# Swapping side chains on a nanobody against an SH3 domain-containing protein

An arginine sits on a loop of the target, with a long, positively charged side chain that can form salt bridges, donate hydrogen bonds or stack against rings. It belongs to an SH3 domain-containing protein from Actinomycetes, and the binder facing it is a nanobody. Every structure and binding effect here is computed, and none is measured.

Target: MSIRVLHDHDIPSRRAIRVRPGECVRVGERSPEWPAFVFVVTTNGEGWVPERHLDASRPEAIVCDDYDTQELPVGTGDLVEVLRSDDPSAWSWCRDRDGREGWVPHSALT

Starting nanobody: QVQLVESGGGLVQAGGSLRLSCAASGSISIYWRTGWYRQAPGKQRELVAAIFNDGGTIYADSVKGRFTLSRDNAKNTVYLQMNSLKPEDTAVYYCNVFGKDEYWGQGTQVTVSS

Here is the predicted structure of the unmutated complex.
Amino acid sequence: MSIRVLHDHDIPSRRAIRVRPGECVRVGERSPEWPAFVFVVTTNGEGWVPERHLDASRPEAIVCDDYDTQELPVGTGDLVEVLRSDDPSAWSWCRDRDGREGWVPHSALT
Amino acid sequence: QVQLVESGGGLVQAGGSLRLSCAASGSISIYWRTGWYRQAPGKQRELVAAIFNDGGTIYADSVKGRFTLSRDNAKNTVYLQMNSLKPEDTAVYYCNVFGKDEYWGQGTQVTVSS
């Protein structure tokens, strides 16, 4: 499904990471803007991950579901293809006209 | 708000050691994570080492066993002892604190010659 972007989304300079089931991650703060997300730190980097992808252990958790933190930079008026939507996190995995993929917040699409 | 100032960088031969310091203008104990990042030319910034509010630490796989992070809360300072340095460790090293807010230092250059 293709959607016209309504608001710019700039991405952080932080390198994207991917967490895989079975990995142990250190869990930090819950995002005040994105309540589904907690910050995780691993030996390969760090990023915001939906808490539902983690077990309940703290201060370290085991990853239960695969997650890639890559975000897609988009500008107002861009056309993106929504490849999958994640309503609990309020983000969708999208593809731009150049074939780049990543997460876009629903607030940028609606 | 806190200001972070890194020092201790320089030129060193492979196999050598350096000790980096990060002096904070205020308490670092209020941040759940304090750490070191590095960025080599043409690469993205990457985590090197972090220390958490409970004293736990994490190290990037590429530096584990060679680098040691320590913290002196009374001096508001965090250190990175870098041993057995390799040319691939050449980068600008940044101090960072993270909690409610995130702050970065200006960076200190580390150059490891073969």
């Amino acid at each position: 499904m293709s959607i016209r972007v309504l608001h710019d989304h700039d991405i952080p300079s932080r390198r994207a990471i991917r967490v895989r089931p079975g990995e142990c991650v250190r869990v930090g703060e819950r995002s005040p803007e994105w309540p589904a997300f907690v910050f995780v730190v691993t030996t390969n980097g760090e990023g915001w991950v939906p808490e539902r992808h983690l077990d309940a252990s703290r201060p370290e958790a085991i990853v239960c579901d695969d997650y890639d933190t890559q975000e897609l930079p988009v500008g107002t008026g861009d056309l993106v293809e929504v490849l999958r939507s994640d309503d609990p996190s309020a983000w969708s995995w999208c593809r731009d006209r150049d074939g780049r993929e990543g997460w876009v917040p629903h607030s940028a699409l609606t | 708000q806190v200001q972070l100032v890194e020092s201790g960088g320089g030129l060193v031969q492979a196999g050598g050691s350096l000790r980096l310091s990060c002096a904070a203008s205020g308490s670092i104990s209020i941040y759940w994570r304090t750490g070191w990042y590095r960025q080599a030319p043409g690469k993205q910034r990457e985590l090197v080492a972090a220390i958490f509010n409970d004293g736990g630490t994490i190290y990037a796989d590429s530096v584990k066993g060679r680098f040691t992070l320590s913290r002196d809360n009374a001096k508001n300072t965090v250190y990175l002892q870098m041993n057995s340095l390799k040319p691939e460790d050449t980068a600008v090293y940044y101090c960072n604190v993270f909690g409610k807010d995130e702050y970065w230092g200006q960076g200190t250059q580390v150059t490891v010659s073969s």

Numbering runs sequentially along each chain, without an antibody scheme. The arginine is target R14, and the site also takes in strands bearing the hydrophobic F39, V41 and W48 and the charged R26, E29 and E46. Each candidate is built on the incumbent, the best design so far, and compared with it.

## K to N at position 100

Binder K100, in CDR3, has no steady contact with the target. With K to N at position 100, the binder is likely on par with the incumbent, and the swap is not kept. The asparagine only grazes target E29, so neither side chain seems to contribute much.

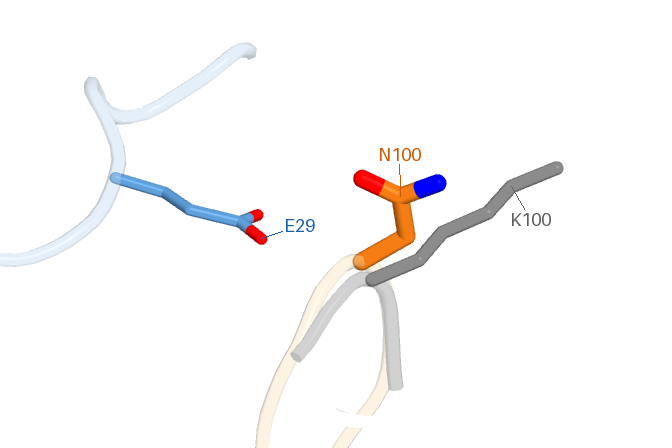
K to N at position 100 near target E29, with the old side chain gray, the new one orange and target residues blue. Dashes in these pictures mark polar contacts in a single prediction; the description keeps to bonds found in a majority of the models.

## W to Y at position 32

Binder W32, in CDR1, lies against target G28, E29, F39 and V41. Engineered into the incumbent, tyrosine is predicted to loosen binding greatly, and no reliable bound arrangement emerges. Glycine leaves room on a surface for a broad ring, and tyrosine probably covers this patch less fully than tryptophan.

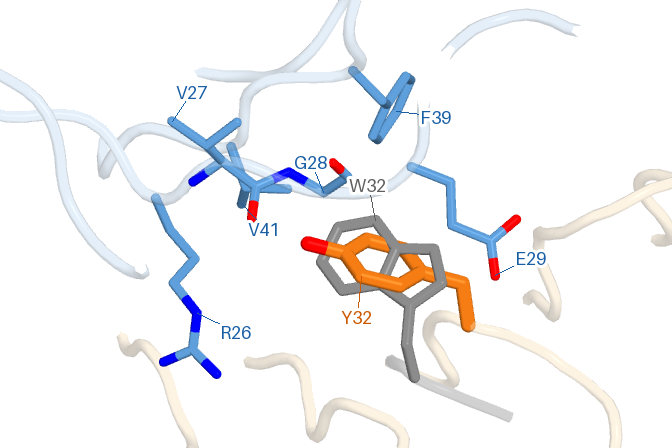
W to Y at position 32, with target R26, V27, G28, E29, F39 and V41.

## W to M at position 32

The same tryptophan, over target F39 and V41, now becomes methionine. Introducing it sharply lowers predicted affinity and leaves the binder's placement uncertain. Methionine is hydrophobic but slim and flexible. Together with tyrosine, it suggests that the patch needs the size and flat shape of the indole.

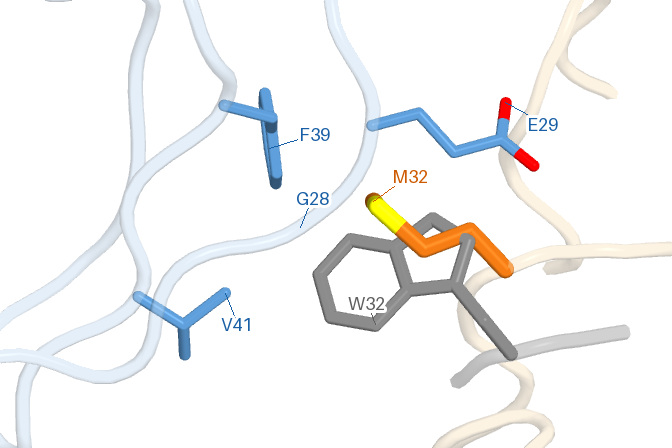
W to M at position 32, with target G28, E29, F39 and V41.

## G to R at position 56, Y to R at 59, F to D at 98

In CDR2, binder G56 and Y59 brush target R26 and T43 respectively, while F98 in CDR3 rests on target F39 and W48. With all three swaps, modelled binding goes far down, and no trustworthy complex results. Putting a charge against two aromatic rings is a plausible cause, but the new arginines may share the blame.

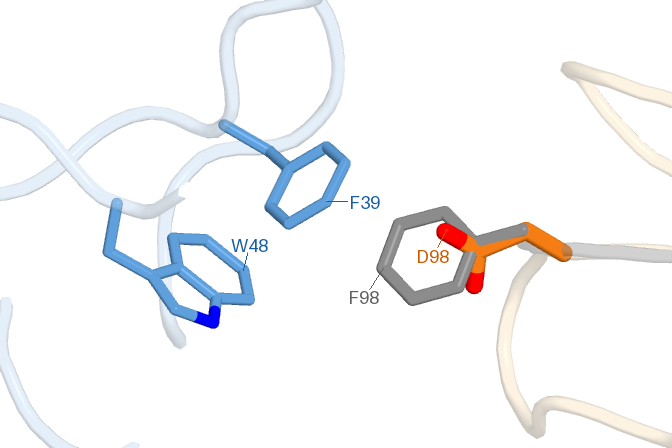
F to D at position 98, overlaid on the incumbent's pose, with target F39 and W48.

## R to L at position 33, D to Y at 54, I to N at 58

Binder R33, in CDR1, forms a salt bridge with target E46 and sits near the like-charged target R14. In CDR2, D54 pairs with target R26, and I58 contacts target V41, T42 and T43. These swaps likely make a poorer binder than the incumbent. Its contacts are unresolved, but it gives up two salt bridges and a hydrophobic side chain, any of which could matter.

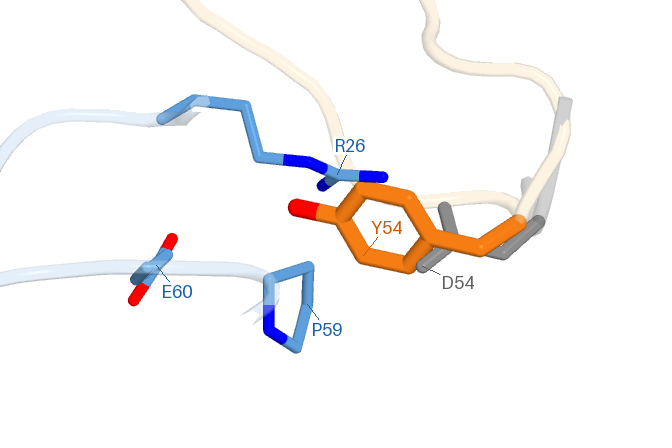
D to Y at position 54, overlaid on the incumbent's pose, with target R26, P59 and E60.

## W to K at position 32, D to Y at 54, E to Y at 102

Binder W32 covers the patch around target V41, while D54 and the CDR3 residue E102 form salt bridges with target R26 and R14 respectively. Together, the swaps are expected to loosen binding severely. No clear placement emerges, perhaps because the indole and both acidic partners vanish at once.

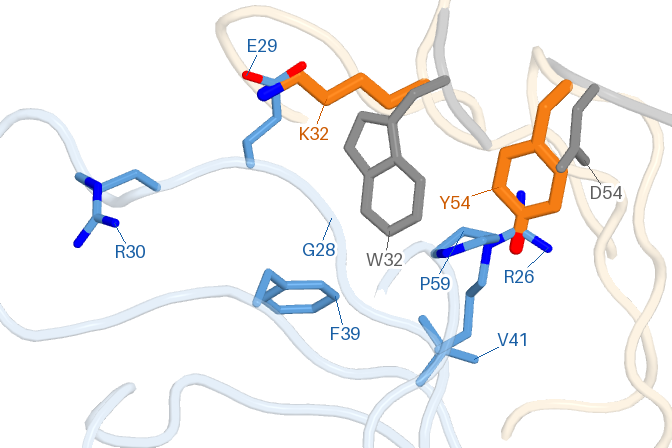
W to K at position 32 and D to Y at 54, overlaid on the incumbent's pose, with target residues including R26, G28, F39 and V41.

## E to I at position 102

Binder E102 pairs with target R14 but also lies near the negative target E46. Introducing isoleucine alone greatly lowers computed affinity, leaving no dependable complex. The salt bridge apparently matters more than any relief from repulsion.

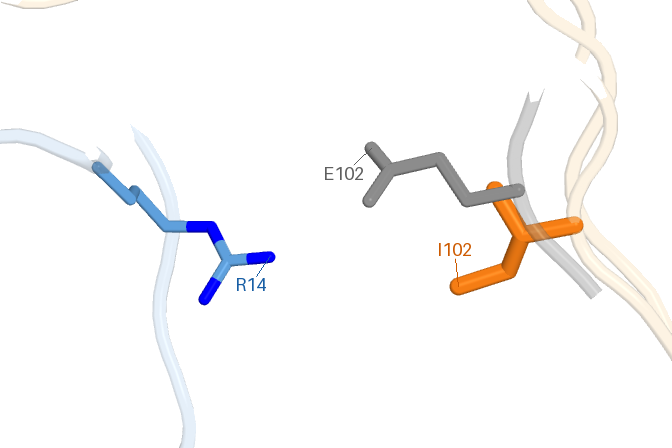
E to I at position 102, with target R14.

## F to D at position 52

Binder F52, in CDR2, presses against target R26 and V41. With aspartate there, predicted binding drops steeply and the arrangement becomes uncertain. An acid might seem a natural partner for R26, but an arginine also offers surface for packing, and aspartate probably cannot replace a ring against both it and V41.

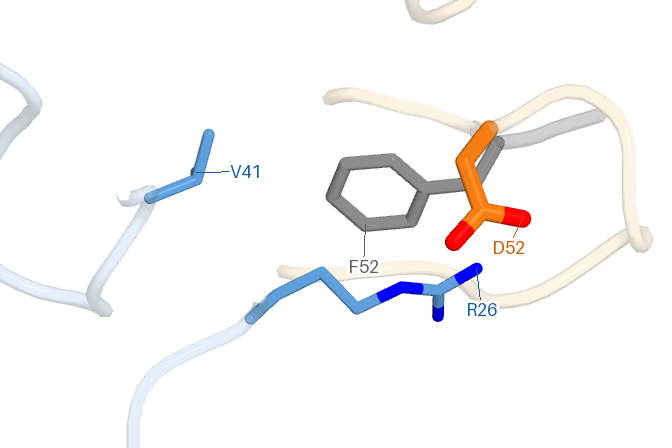
F to D at position 52, overlaid on the incumbent's pose, with target R26 and V41.

## I to A at position 58, Y to V at 59, E to R at 102

Binder I58 lies along target V41 to T43, Y59 grazes target T43, and E102 pairs with target R14. This candidate is likely a far poorer binder than the incumbent and has no settled position on the target. Facing R14 with another arginine could explain that, though the shrunken side chain at 58 may contribute.

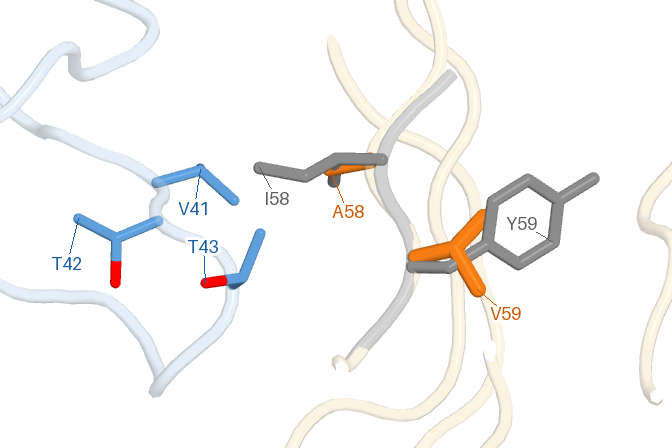
I to A at position 58 and Y to V at 59, overlaid on the incumbent's pose, with target V41, T42 and T43.

## F to T at position 52

Binder F52, the ring against target R26 and V41, now becomes a small, neutral threonine. The swap greatly loosens modelled binding, and the new contacts cannot be assigned. Since threonine and aspartate both fare badly, loss of the large ring is a better explanation than charge alone.

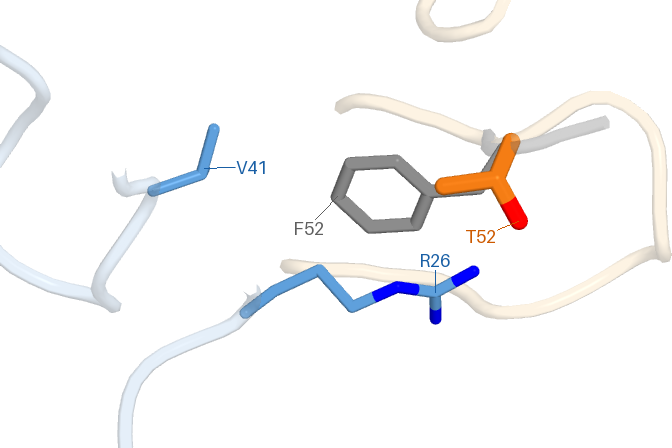
F to T at position 52, overlaid on the incumbent's pose, with target R26 and V41.

## R to L at position 33, D to K at 54, I to L at 58

Binder R33 and D54 pair with target E46 and R26 respectively, and I58 lies along target V41 to T43. Introducing these swaps lowers predicted affinity by a wide margin, so the starting design remains the incumbent. The complex is poorly defined. Lost salt bridges and a lysine facing R26 look more damaging than the conservative leucine, though this candidate cannot separate them.

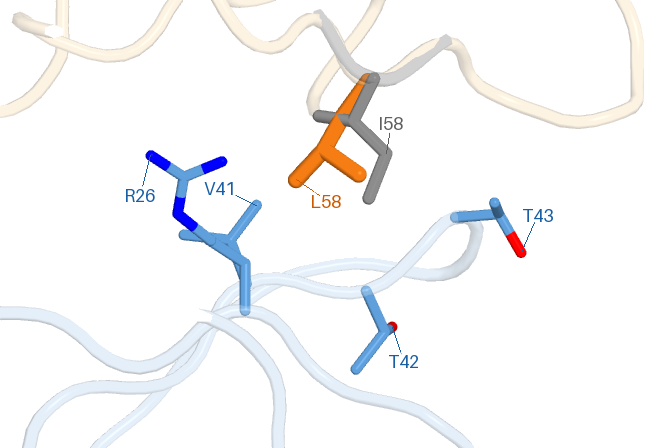
I to L at position 58, overlaid on the incumbent's pose, with target R26, V41, T42 and T43.

## Y to L at position 59

Binder Y59 makes only glancing contact with target T43. With leucine there, predicted binding goes up, and this candidate becomes the incumbent. L59 touches T43 just as lightly, but two framework contacts appear: binder L47 meets target G45, and binder D61 hydrogen-bonds to target T43. The benefit seems indirect, perhaps because the smaller side chain lets the framework settle closer.

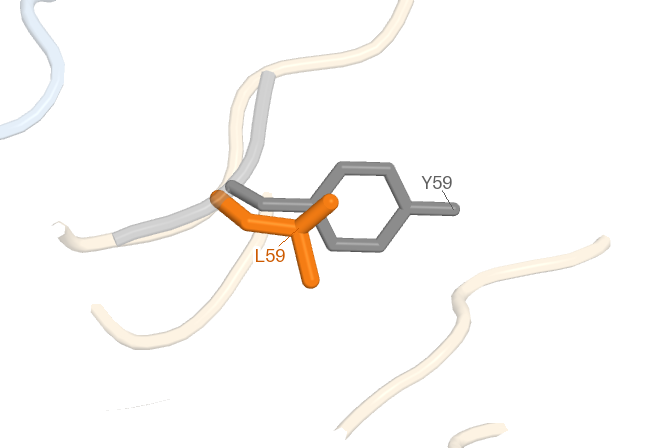
Y to L at position 59, with no target residue close enough to draw.

## R to K at position 33

Binder R33 bridges to target E46 while lying close to the positive target R14. Lysine here likely makes a better binder, and it joins L59 in the incumbent. K33 keeps the salt bridge, adds packing against target V41 and, in this candidate, no longer sits close to R14. Its compact charged tip may fit the space better than arginine's broad one.

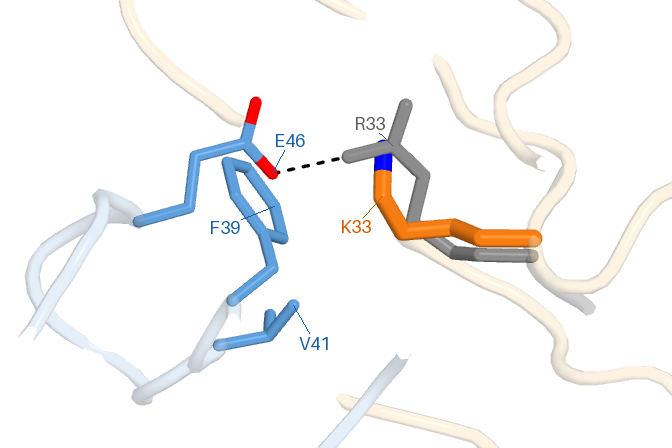
R to K at position 33, with target F39, V41 and E46.

## G to V at position 56

Binder G56 just reaches target R26. Engineered into the incumbent, valine is predicted to preserve binding, and the swap is not adopted. V56 also only skims R26. Elsewhere, binder Q44 gains a hydrogen bond to the backbone of target R14 while binder I58 loses contact with target V41, changes that may cancel.

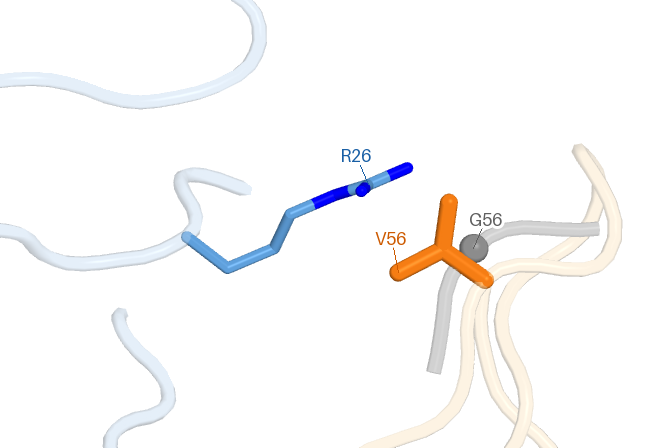
G to V at position 56, with target R26.

## D to R at position 54

Binder D54 forms the salt bridge with target R26. Introducing arginine drastically lowers expected affinity, with no convincing bound arrangement. The likely reason is that the swap turns an attraction into a repulsion while adding bulk.

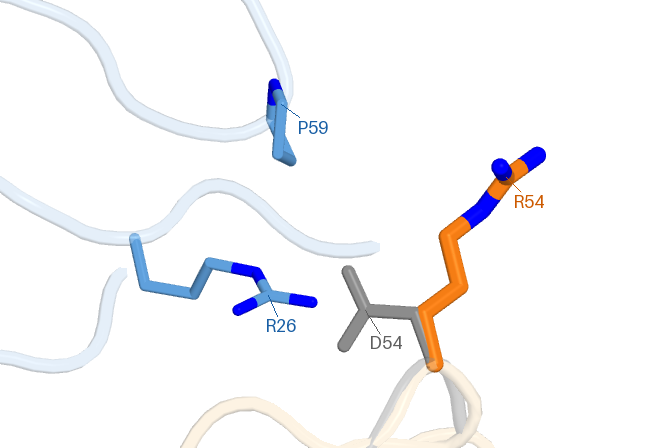
D to R at position 54, overlaid on the incumbent's pose, with target R26 and P59.

## K to N at position 100, alongside K33 and L59

In the present incumbent, binder K100 lightly touches target E29. With asparagine there, computed binding stays put, and lysine is retained. N100 has no steady target contact, again suggesting a peripheral position.

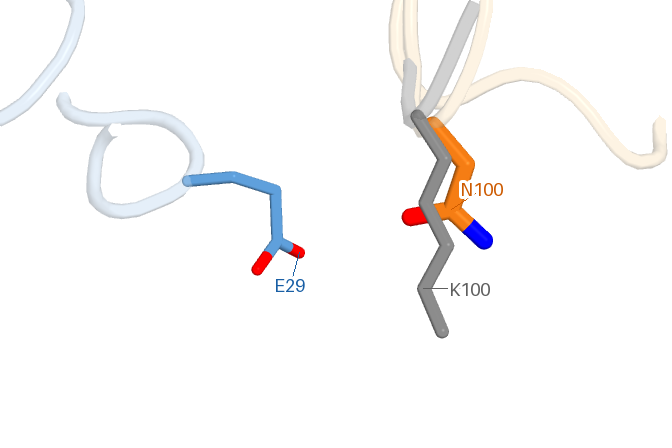
K to N at position 100, with target E29.

## G to V at position 56, I to L at 58, E to D at 102

Binder G56 grazes target R26, I58 lies along target V41 to T43, and E102 pairs with target R14. The three swaps together likely give a better binder than the incumbent, and all are kept.

Each new residue retains those same partners, and the added contacts lie elsewhere. Binder W32 now meets target R26, binder Y37 leans on target R14, and binder Q44 hydrogen-bonds to the backbone of target P12. A shorter acid and a differently branched hydrophobe may let the surfaces fit more closely. Valine alone makes no clear difference, and no single swap can be credited.

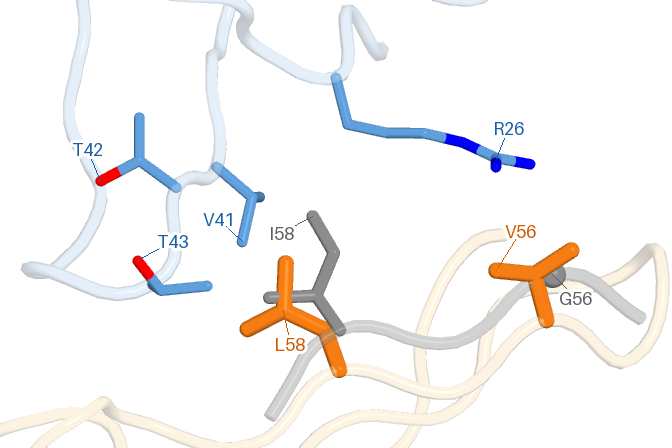
I to L at position 58 and G to V at 56, with target R26, V41, T42 and T43.

## The design with K33, V56, L58, L59 and D102

This last candidate is the best overall. It is predicted to bind far better than the starting nanobody, and its interface is modelled with confidence.

Final nanobody: QVQLVESGGGLVQAGGSLRLSCAASGSISIYWKTGWYRQAPGKQRELVAAIFNDGVTLLADSVKGRFTLSRDNAKNTVYLQMNSLKPEDTAVYYCNVFGKDDYWGQGTQVTVSS

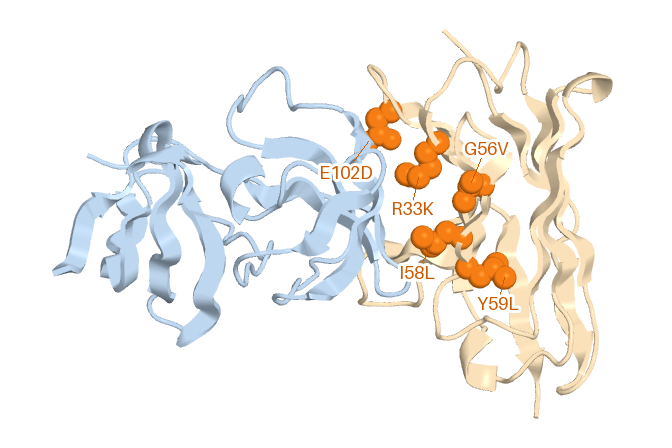
The whole final complex, with the target pale blue, the binder pale orange and side chains that differ from the start as orange spheres.

## What this target wants from a binder

The predictions favor large hydrophobic side chains over the target's strands. Binder W32, F52 and L58 gather around target V41, while F98 covers target F39 and W48. Single swaps support tryptophan at 32 and phenylalanine at 52. The case for an aliphatic residue at 58 and a ring at 98 rests on contacts and combined swaps.

They also favor matched charges: lysine at 33 for target E46, aspartate at 54 for target R26, and an acid at 102 for target R14. In the final model, R14 is further surrounded by binder Y37, Q44, N96, F98 and W104. Binder K33 is near it too, so some like-charge proximity seems tolerable.

The framework carries part of the modelled interface as well. Binder R45 makes backbone hydrogen bonds with target S13 and R15, binder E46 pairs with target R15, and binder D61 holds target T43. Leucine at 59 is favored despite little direct contact, while position 100 accepts lysine or asparagine. The changes to avoid, by these predictions, are shrinking or removing the rings at 32 and 52, reversing the charge at 54, and removing the acid at 102.